Side-chain swaps in a minibinder against a PspA/IM30 family protein

A helical surface that mixes oily side chains with charged ones poses a chemical problem. Covering nonpolar groups is favorable, but taking water away from a charge is costly unless a partner compensates. A 91-residue minibinder faced such a surface on a PspA/IM30 family protein from a Gemmatimonadales bacterium.

Target sequence: MTKSTLFDRLNQELADFGKKAQAALDEGKLQIELLRYRRKQDNAARDLGLLVHRRERGGDFEQRRMDALLLRLDDLGKEISRLEGQIAEARSQRAASGAGAQGAPAEPGVPTAAP

Starting binder: PSNREILEEFLAIAKAPLSEDEWIDRFFEFFEKHEKSGFFPVAFADAMSPVDEGNPDVAIEMIQRMIDEGAETPEEAHRIAEEVAEEAAAQ

Backbone model:
Amino acid sequence: MTKSTLFDRLNQELADFGKKAQAALDEGKLQIELLRYRRKQDNAARDLGLLVHRRERGGDFEQRRMDALLLRLDDLGKEISRLEGQIAEARSQRAASGAGAQGAPAEPGVPTAAP
Amino acid sequence: PSNREILEEFLAIAKAPLSEDEWIDRFFEFFEKHEKSGFFPVAFADAMSPVDEGNPDVAIEMIQRMIDEGAETPEEAHRIAEEVAEEAAAQ
């Protein structure tokens, strides 16, 4: 065993850590964006519910506004599904970088296996 | 900042009496503030998963346990988060 072999193992552990950190950064950004879109969806759904309630109680009703909210809910649903898929992909990449779900490095020094 | 200080800041945001729009802005600022820490991105991604699923109490338990156990590395944070997630799933 040599000192250069030990430094090679240390450098590999640092590179693997950098990949885990970048994958976690990517996932975190997507998670924040997902919160933003779900908030927009909740707001649009609440507005739609208030319009329906007014109509059913004999109040003012604007079909054009209802149609706009339905289209907005359609678009938000598509964007949320897209983000959920991207988060799942980022999680898969983070798990692959960690060689499993545990996140522990498992690379001790390798004894001779040389041909 | 220390890992404990980062975790305590996360708890403060998660527990603050803020509107959801204010929460999202605060989490974005918090993320940008600490994104270059080697510890923070792993703890954040793990804790945000239950937040995204509508279970913020699970996230709070993850972060509180990381503080209580004195997590020093991303691997320790991830292990603790998985333990809390497994306990919640067993409910």

The site ran from the target's Phe17 to Asp42, with its Arg91 and Arg94 alongside, and the binder met it mainly through helices 2 and 3. Every structure and every reported effect came from a computed prediction of the interface, with nothing measured. Each design was built on, and compared with, the current lead, meaning the best sequence so far.

Design 1. Binding by the variant with tryptophan in place of Glu35 and phenylalanine in place of Val51 was predicted to trail that of the starting binder. Glu35, in a binder loop, had only grazed the target's Leu25 and Lys29, while Val51 on helix 3 had just reached the target's Leu35. The variant could not be placed reliably on the target, so contacts did not explain the loss. Both swaps were dropped.

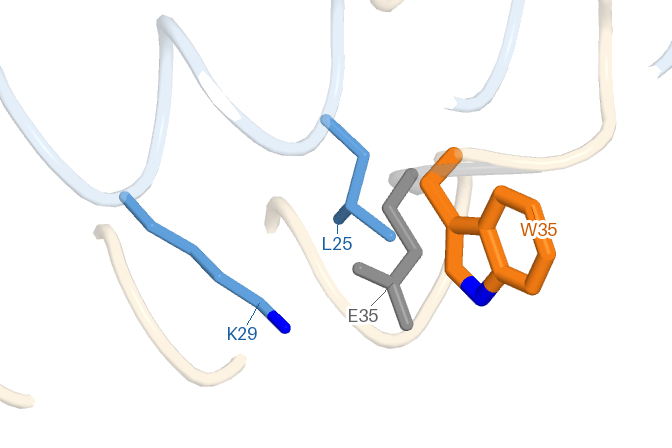
Tryptophan in place of binder Glu35, with the old side chain gray, the new one orange, and the target's Leu25 and Lys29 blue. Each close-up shows one of several predicted models, with close polar atoms joined by dashes; the text goes by what most predictions agree on, which may be fewer bonds.

Design 2. The binder with tryptophan in place of Phe44 was predicted to underperform the current lead. Phe44, on helix 3, had rested against the target's Gly28 and Ile32. Glycine leaves a hollow on a helix that a flat ring can cover, and tryptophan may have been too large for it, although no dependable pose was available to show this. Phenylalanine stayed.

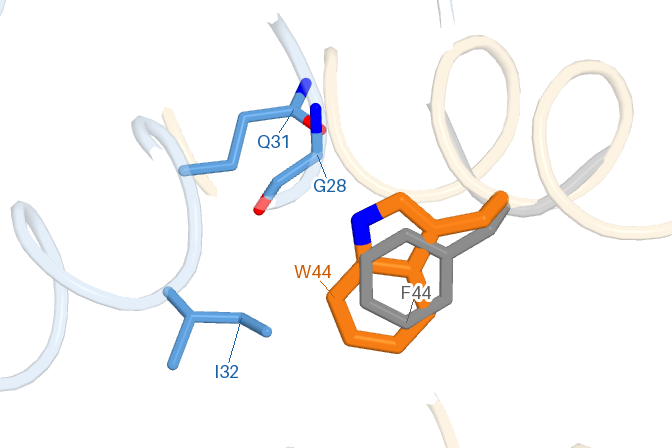
Tryptophan in place of binder Phe44, overlaid on the earlier design's pose beside the target's Gly28, Gln31 and Ile32.

Design 3. The variant with methionine in place of Pro41 and threonine in place of His78 looked like a worse binder in the prediction and was set aside. Pro41 on helix 3 had touched the target's Ala24 and Leu25, whereas His78 on helix 5 had hardly met the target's Arg94. The new arrangement was uncertain, and neither swap could be blamed alone.

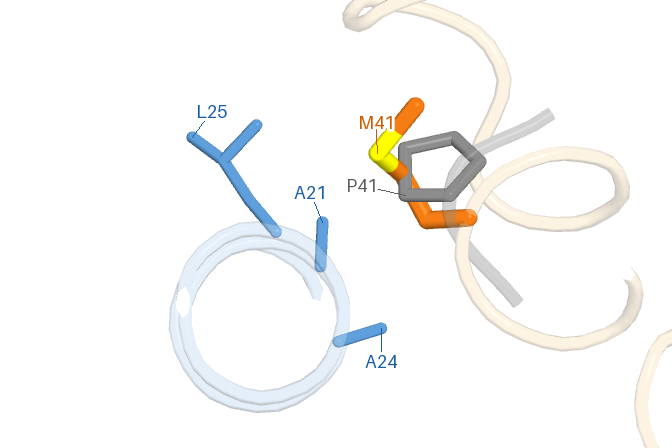
Methionine in place of binder Pro41, near the target's Ala21, Ala24 and Leu25.

Design 4. Threonine in place of Phe44, together with leucine in place of Val51, weakened predicted binding. Small, polar threonine probably could not cover the target's Gly28 and Ile32 as the ring had. Without a trustworthy pose, it was unclear whether leucine added anything to valine's faint contact with the target's Leu35. The current lead was unchanged.

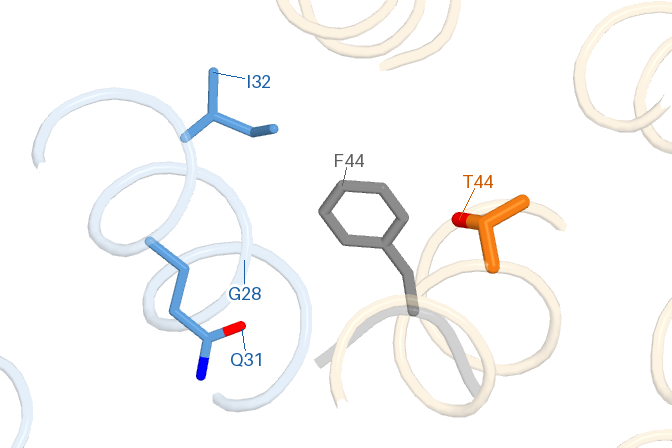
Threonine in place of binder Phe44, with the target's Gly28, Gln31 and Ile32.

Design 5. With histidine in place of Phe44, computed binding fell behind that of the current lead. Histidine kept a flat ring, but a smaller and more polar one, plausibly a poor partner for the nonpolar surface at the target's Gly28 and Ile32. Its actual contacts were unresolved, and the swap was discarded.

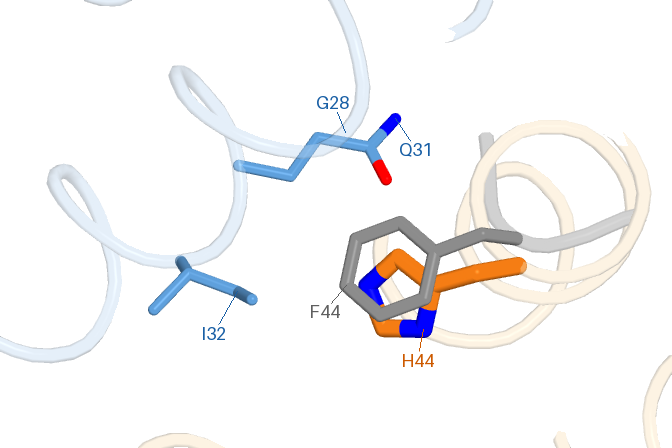
Histidine in place of binder Phe44, beside the target's Gly28, Gln31 and Ile32.

Design 6. The binder with glutamine in place of Phe44 and glutamate in place of Asp46 was expected to underperform the current lead. Asp46 on helix 3 had formed a salt bridge, a pairing of opposite charges, with the target's Arg94. Glutamate preserved the charge while glutamine gave up the ring, making position 44 the likelier cause, though no clear pose supported that inference. Neither swap was kept.

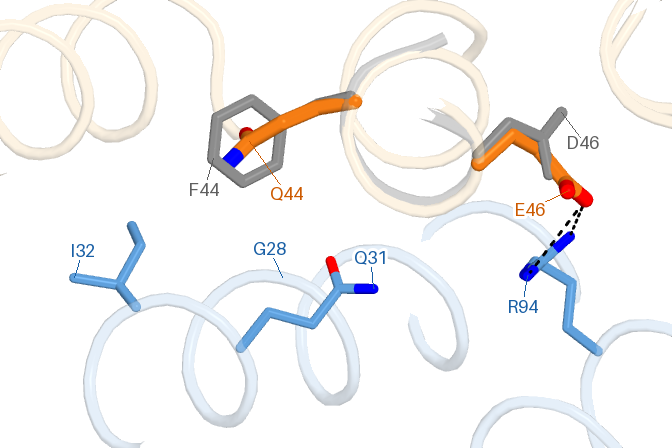
Glutamine in place of binder Phe44 and glutamate in place of Asp46, with the target's Gly28, Gln31, Ile32 and Arg94.

Design 7. The variant with tyrosine in place of Met48 and aspartate in place of Glu75 looked, as modelled, like a poorer binder than the current lead. Met48 on helix 3 had lain against the target's Gln31 and Leu35, and Glu75 on helix 5 had paired with the target's Lys20. A rigid ring might have fitted badly, or a shorter acid might have fallen short, but the complex was too uncertain to tell. Both swaps were dropped.

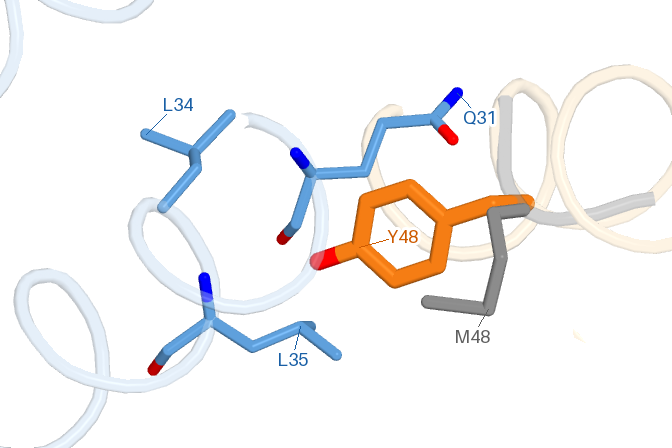
Tyrosine in place of binder Met48, overlaid on the earlier design's pose near the target's Gln31, Leu34 and Leu35.

Design 8. Glutamate in place of Phe28 greatly improved predicted binding. On helix 2, phenylalanine had leaned on the target's Ile32 and Arg36 without balancing the arginine's charge. Glutamate retained the Ile32 contact and formed a salt bridge with Arg36. Its short hydrocarbon stem and acidic tip apparently suited this boundary between oily and charged surface. This design became the current lead.

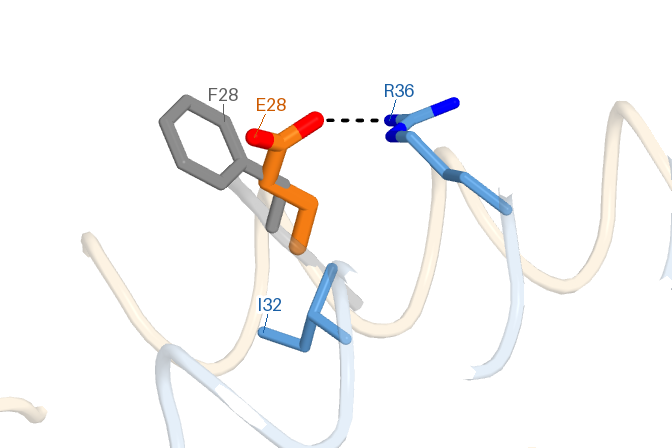
Glutamate in place of binder Phe28, with the target's Ile32 and Arg36.

Design 9. Binding by the variant with threonine in place of Glu28 and glutamine in place of Glu82 was computed to trail that of the current lead. Threonine touched and hydrogen-bonded to the target's Arg36, but lost the salt bridge and the contact with the target's Ile32. The binder's Asp25 also lost a bridge to Arg36, although its Asp52 gained one to the target's Arg91. Position 82 on helix 5 had no lasting target contact in either form, so the loss probably arose at position 28. Both glutamates stayed.

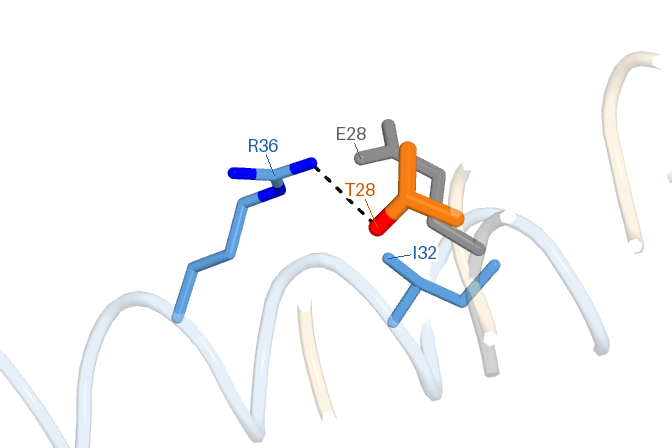
Threonine in place of binder Glu28, with the target's Ile32 and Arg36.

Design 10. The binder with histidine in place of Ala45 was predicted to underperform the current lead by a wide margin. Ala45 on helix 3 had nestled against the target's Ala24 and Glu27, with its backbone hydrogen-bonded to the target's Gln31. So close an approach probably left no room for a ring, though the variant gave no reliable pose. Alanine was retained.

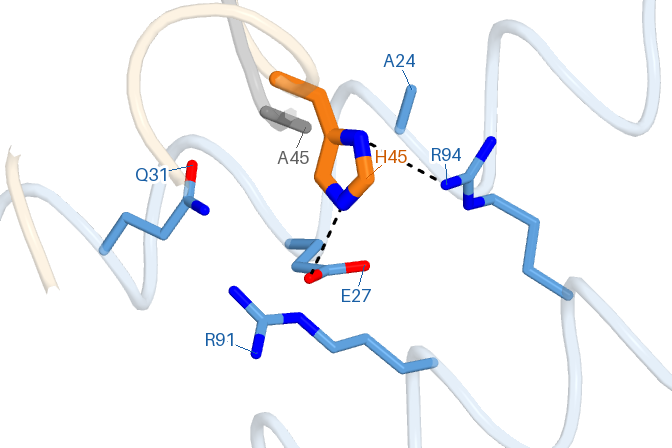
Histidine in place of binder Ala45, among the target's Ala24, Glu27, Gln31, Arg91 and Arg94.

Design 11. The variant with arginine in place of Ile24 and histidine in place of Ala45 looked like a far worse binder in the prediction and was discarded. Ile24 on helix 2 had fitted against the target's Leu35, Arg36 and Arg39, where another positive charge might be repelled. However, the new contacts were unresolved, and histidine had already caused a large loss alone, so arginine's own effect remained unknown.

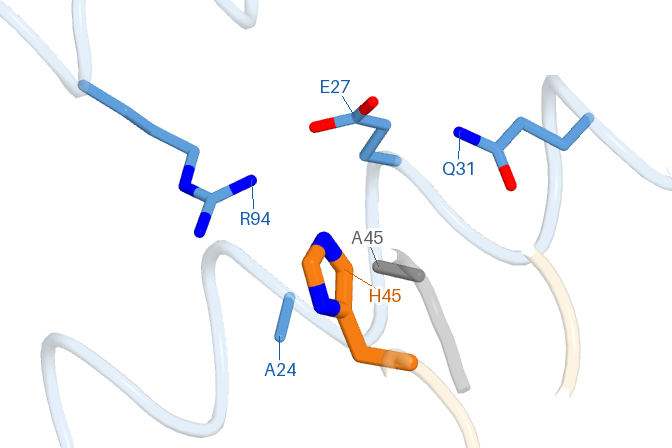
Histidine in place of binder Ala45, near the target's Ala24, Glu27, Gln31 and Arg94.

Design 12. Tyrosine in place of Phe44, with leucine in place of Met48, sharply weakened modelled binding. In the current lead, Phe44 covered the target's Gly28 and Ile32, and Met48 touched the target's Gln31. Burying tyrosine's hydroxyl could have been costly, as could fitting a branched leucine, but no credible pose distinguished these possibilities. Neither swap went forward.

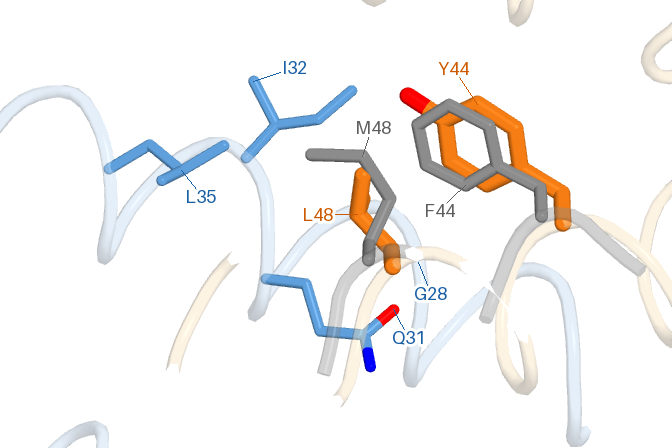
Tyrosine in place of binder Phe44 and leucine in place of Met48, with the target's Gly28, Gln31, Ile32 and Leu35.

Design 13. With valine in place of Phe27 and valine in place of Pro41, predicted binding surpassed that of the current lead. Position 27 on helix 2 only brushed the target's Ile32 before and after. Val41 kept proline's contacts with the target's Ala24 and Leu25 and also reached its Ala21, while the binder's Val51 lost its packing against the target's Leu35. Fuller coverage of the alanine-rich patch was a plausible reason for the gain, but the swaps were not tested separately. Both were carried forward.

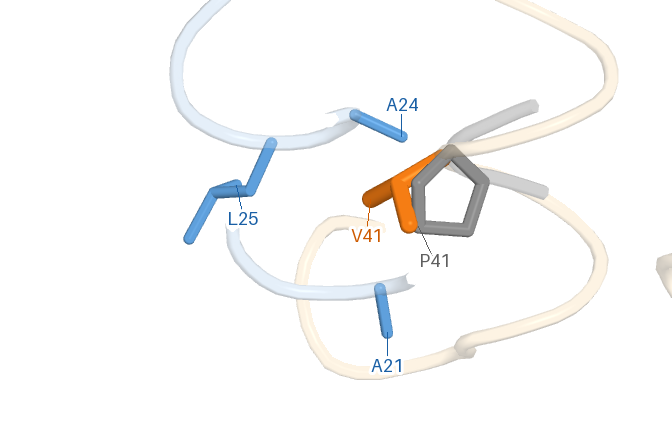
Valine in place of binder Pro41, with the target's Ala21, Ala24 and Leu25.

Design 14. The binder with phenylalanine in place of Trp23 and leucine in place of Asp52 was predicted to outbind the current lead. Asp52 on helix 3 had touched the target's Gln31, bridged to its Arg91 and made a backbone hydrogen bond to its Arg38. Leucine gave up the bridge, kept the rest and added packing against the target's Leu34 and Leu35. On helix 2, Phe23 scarcely reached Leu35, which tryptophan had pressed against, and the binder's Met48 drew away from Gln31. The new nonpolar contacts may have outweighed these losses, although the gain belonged to the pair. Both swaps entered the current lead.

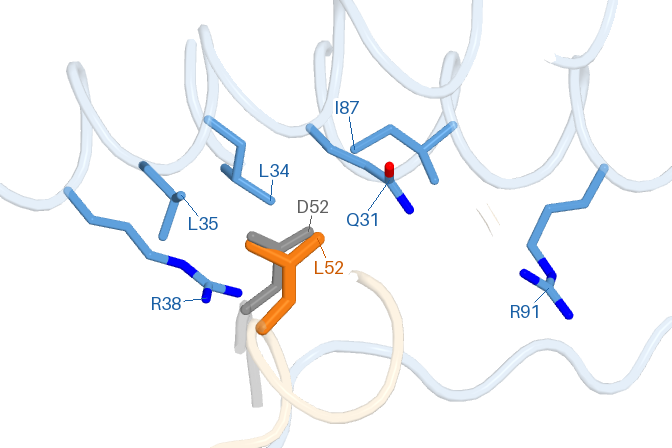
Leucine in place of binder Asp52, among the target's Gln31, Leu34, Leu35, Arg38, Ile87 and Arg91.

Design 15. The variant with methionine in place of Val27 looked, by computation, like neither a better nor a worse binder than the current lead. Like valine and phenylalanine before it, methionine merely skimmed the target's Ile32, suggesting that this position contributed little directly. Valine stayed.

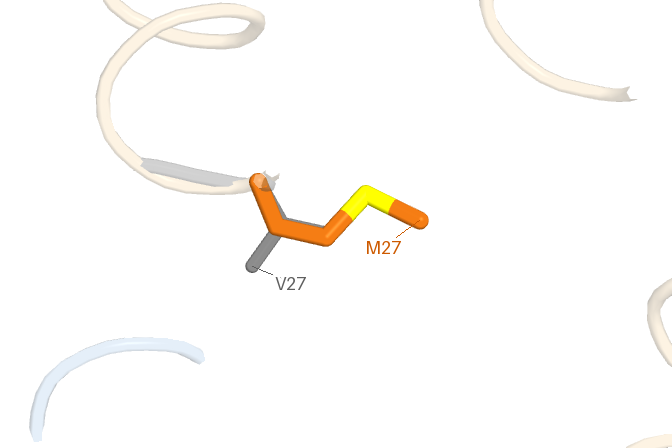
Methionine in place of binder Val27, with the old binder overlaid on the new pose and no target residue near enough to draw.

Design 16. Glutamate in place of Asp46, with aspartate in place of His78, had essentially no effect on predicted binding. Glu46 maintained the salt bridge to the target's Arg94, and Asp78 paired with the same arginine, which histidine had only grazed. The binder's Val42 and Met48 also gained contacts with the target's Ala24 and Gln31, respectively. These additions did not explain the flat result, though exposed salt bridges often add little in water. The current lead was retained.

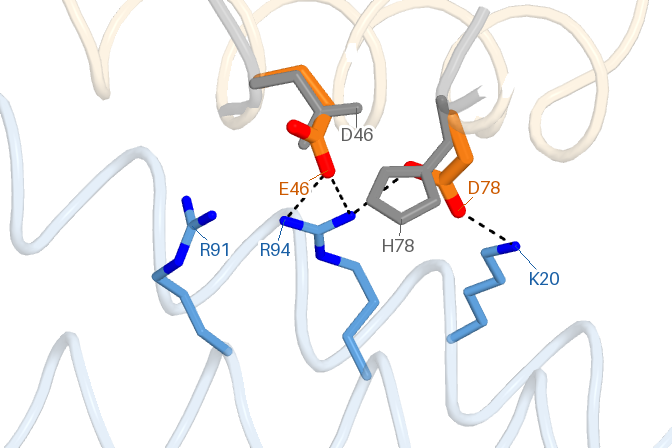
Glutamate in place of binder Asp46 and aspartate in place of His78, with the target's Lys20, Arg91 and Arg94.

Design 17. Binding by the variant with phenylalanine in place of Val42 and leucine in place of Phe44 was predicted to fall far behind that of the current lead. Val42 on helix 3 had hardly touched the target, whereas Phe42 spread across the target's Phe17, Lys20, Ala21, Ala24 and Arg94. The binder's Val27 and Met48 gained contacts too. Leu44, however, left the target's Gly28 and Ile32 and found no steady partner. Packing elsewhere apparently could not replace that ring, although Phe42 might also have done harm. Both swaps were dropped.

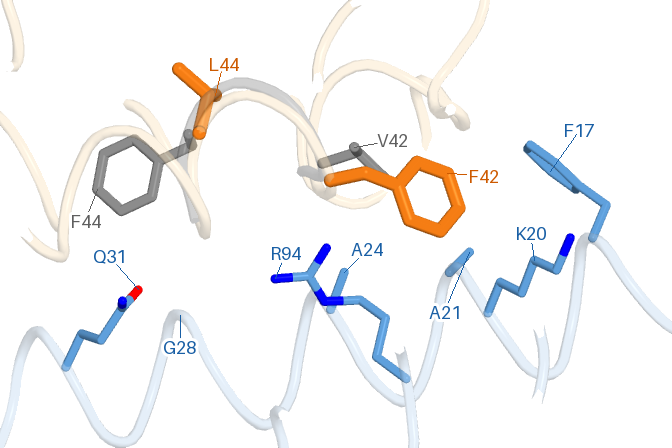
Phenylalanine in place of binder Val42 and leucine in place of Phe44, with the target's Phe17, Lys20, Ala21, Ala24, Gly28, Gln31 and Arg94.

Design 18. The binder with phenylalanine in place of Asp25 and glutamine in place of Leu52 was expected to underperform the current lead. On helix 2, Phe25 lost aspartate's salt bridge to the target's Arg36 and made no stable contact instead. Gln52 still lay against the target's Leu34 and Leu35 and added hydrogen bonds to its Gln31 and Arg38. The binder's Phe23 and Met48 gained packing, but its Ala45 lost the backbone hydrogen bond to Gln31. Either lost interaction, or the cost of burying an amide, could have been responsible. Neither swap was kept.

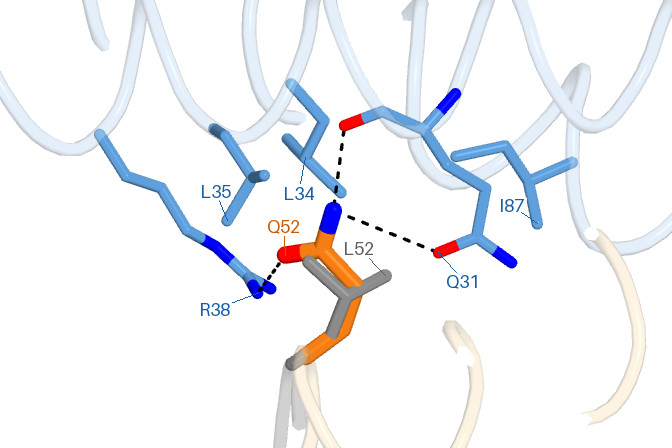
Glutamine in place of binder Leu52, with the target's Gln31, Leu34, Leu35, Arg38 and Ile87.

The best of the series was design 14, which had a confidently modelled interface and was predicted to bind far better than the starting binder. It differed from the start by carrying Phe23, Val27, Glu28, Val41 and Leu52.

Final binder: PSNREILEEFLAIAKAPLSEDEFIDRVEEFFEKHEKSGFFVVAFADAMSPVLEGNPDVAIEMIQRMIDEGAETPEEAHRIAEEVAEEAAAQ

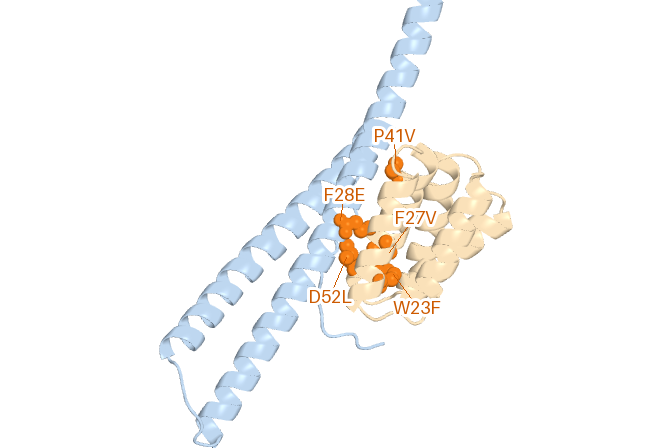
The whole final complex, with the target pale blue, the binder pale orange, and side chains that differ from the start as orange spheres.

The predictions favored a binder with a nonpolar center flanked by acids. In the center, the binder's Phe31 and Phe44 covered the target's Gly28 and Ile32, small Ala45 sat close to the target helix, and Ile24 lay against the target's Leu35, Arg36 and Arg39. Valine at binder position 41 and leucine at 52 extended the nonpolar contact, each as part of a favorable pair of swaps. The clearest single gain came from glutamate at position 28, which met both Ile32 and Arg36 of the target. Around it, the binder's Asp25 also paired with Arg36, its Glu20 and Asp21 with target Arg39, its Asp46 with target Arg94, and its Glu75 with target Lys20. The roles of Glu20, Asp21 and Phe31 rested on modelled contacts alone, since they were never swapped.

The predictions disfavored a bulky histidine at binder position 45, giving up the acid at 28, and every design that replaced Phe44, whether with a larger, smaller or more polar residue. They were largely indifferent to valine or methionine at 27 and to an extra acid near the target's Arg94. Overall, they favored matching each side chain's shape and charge to its patch of the target over simply adding contacts.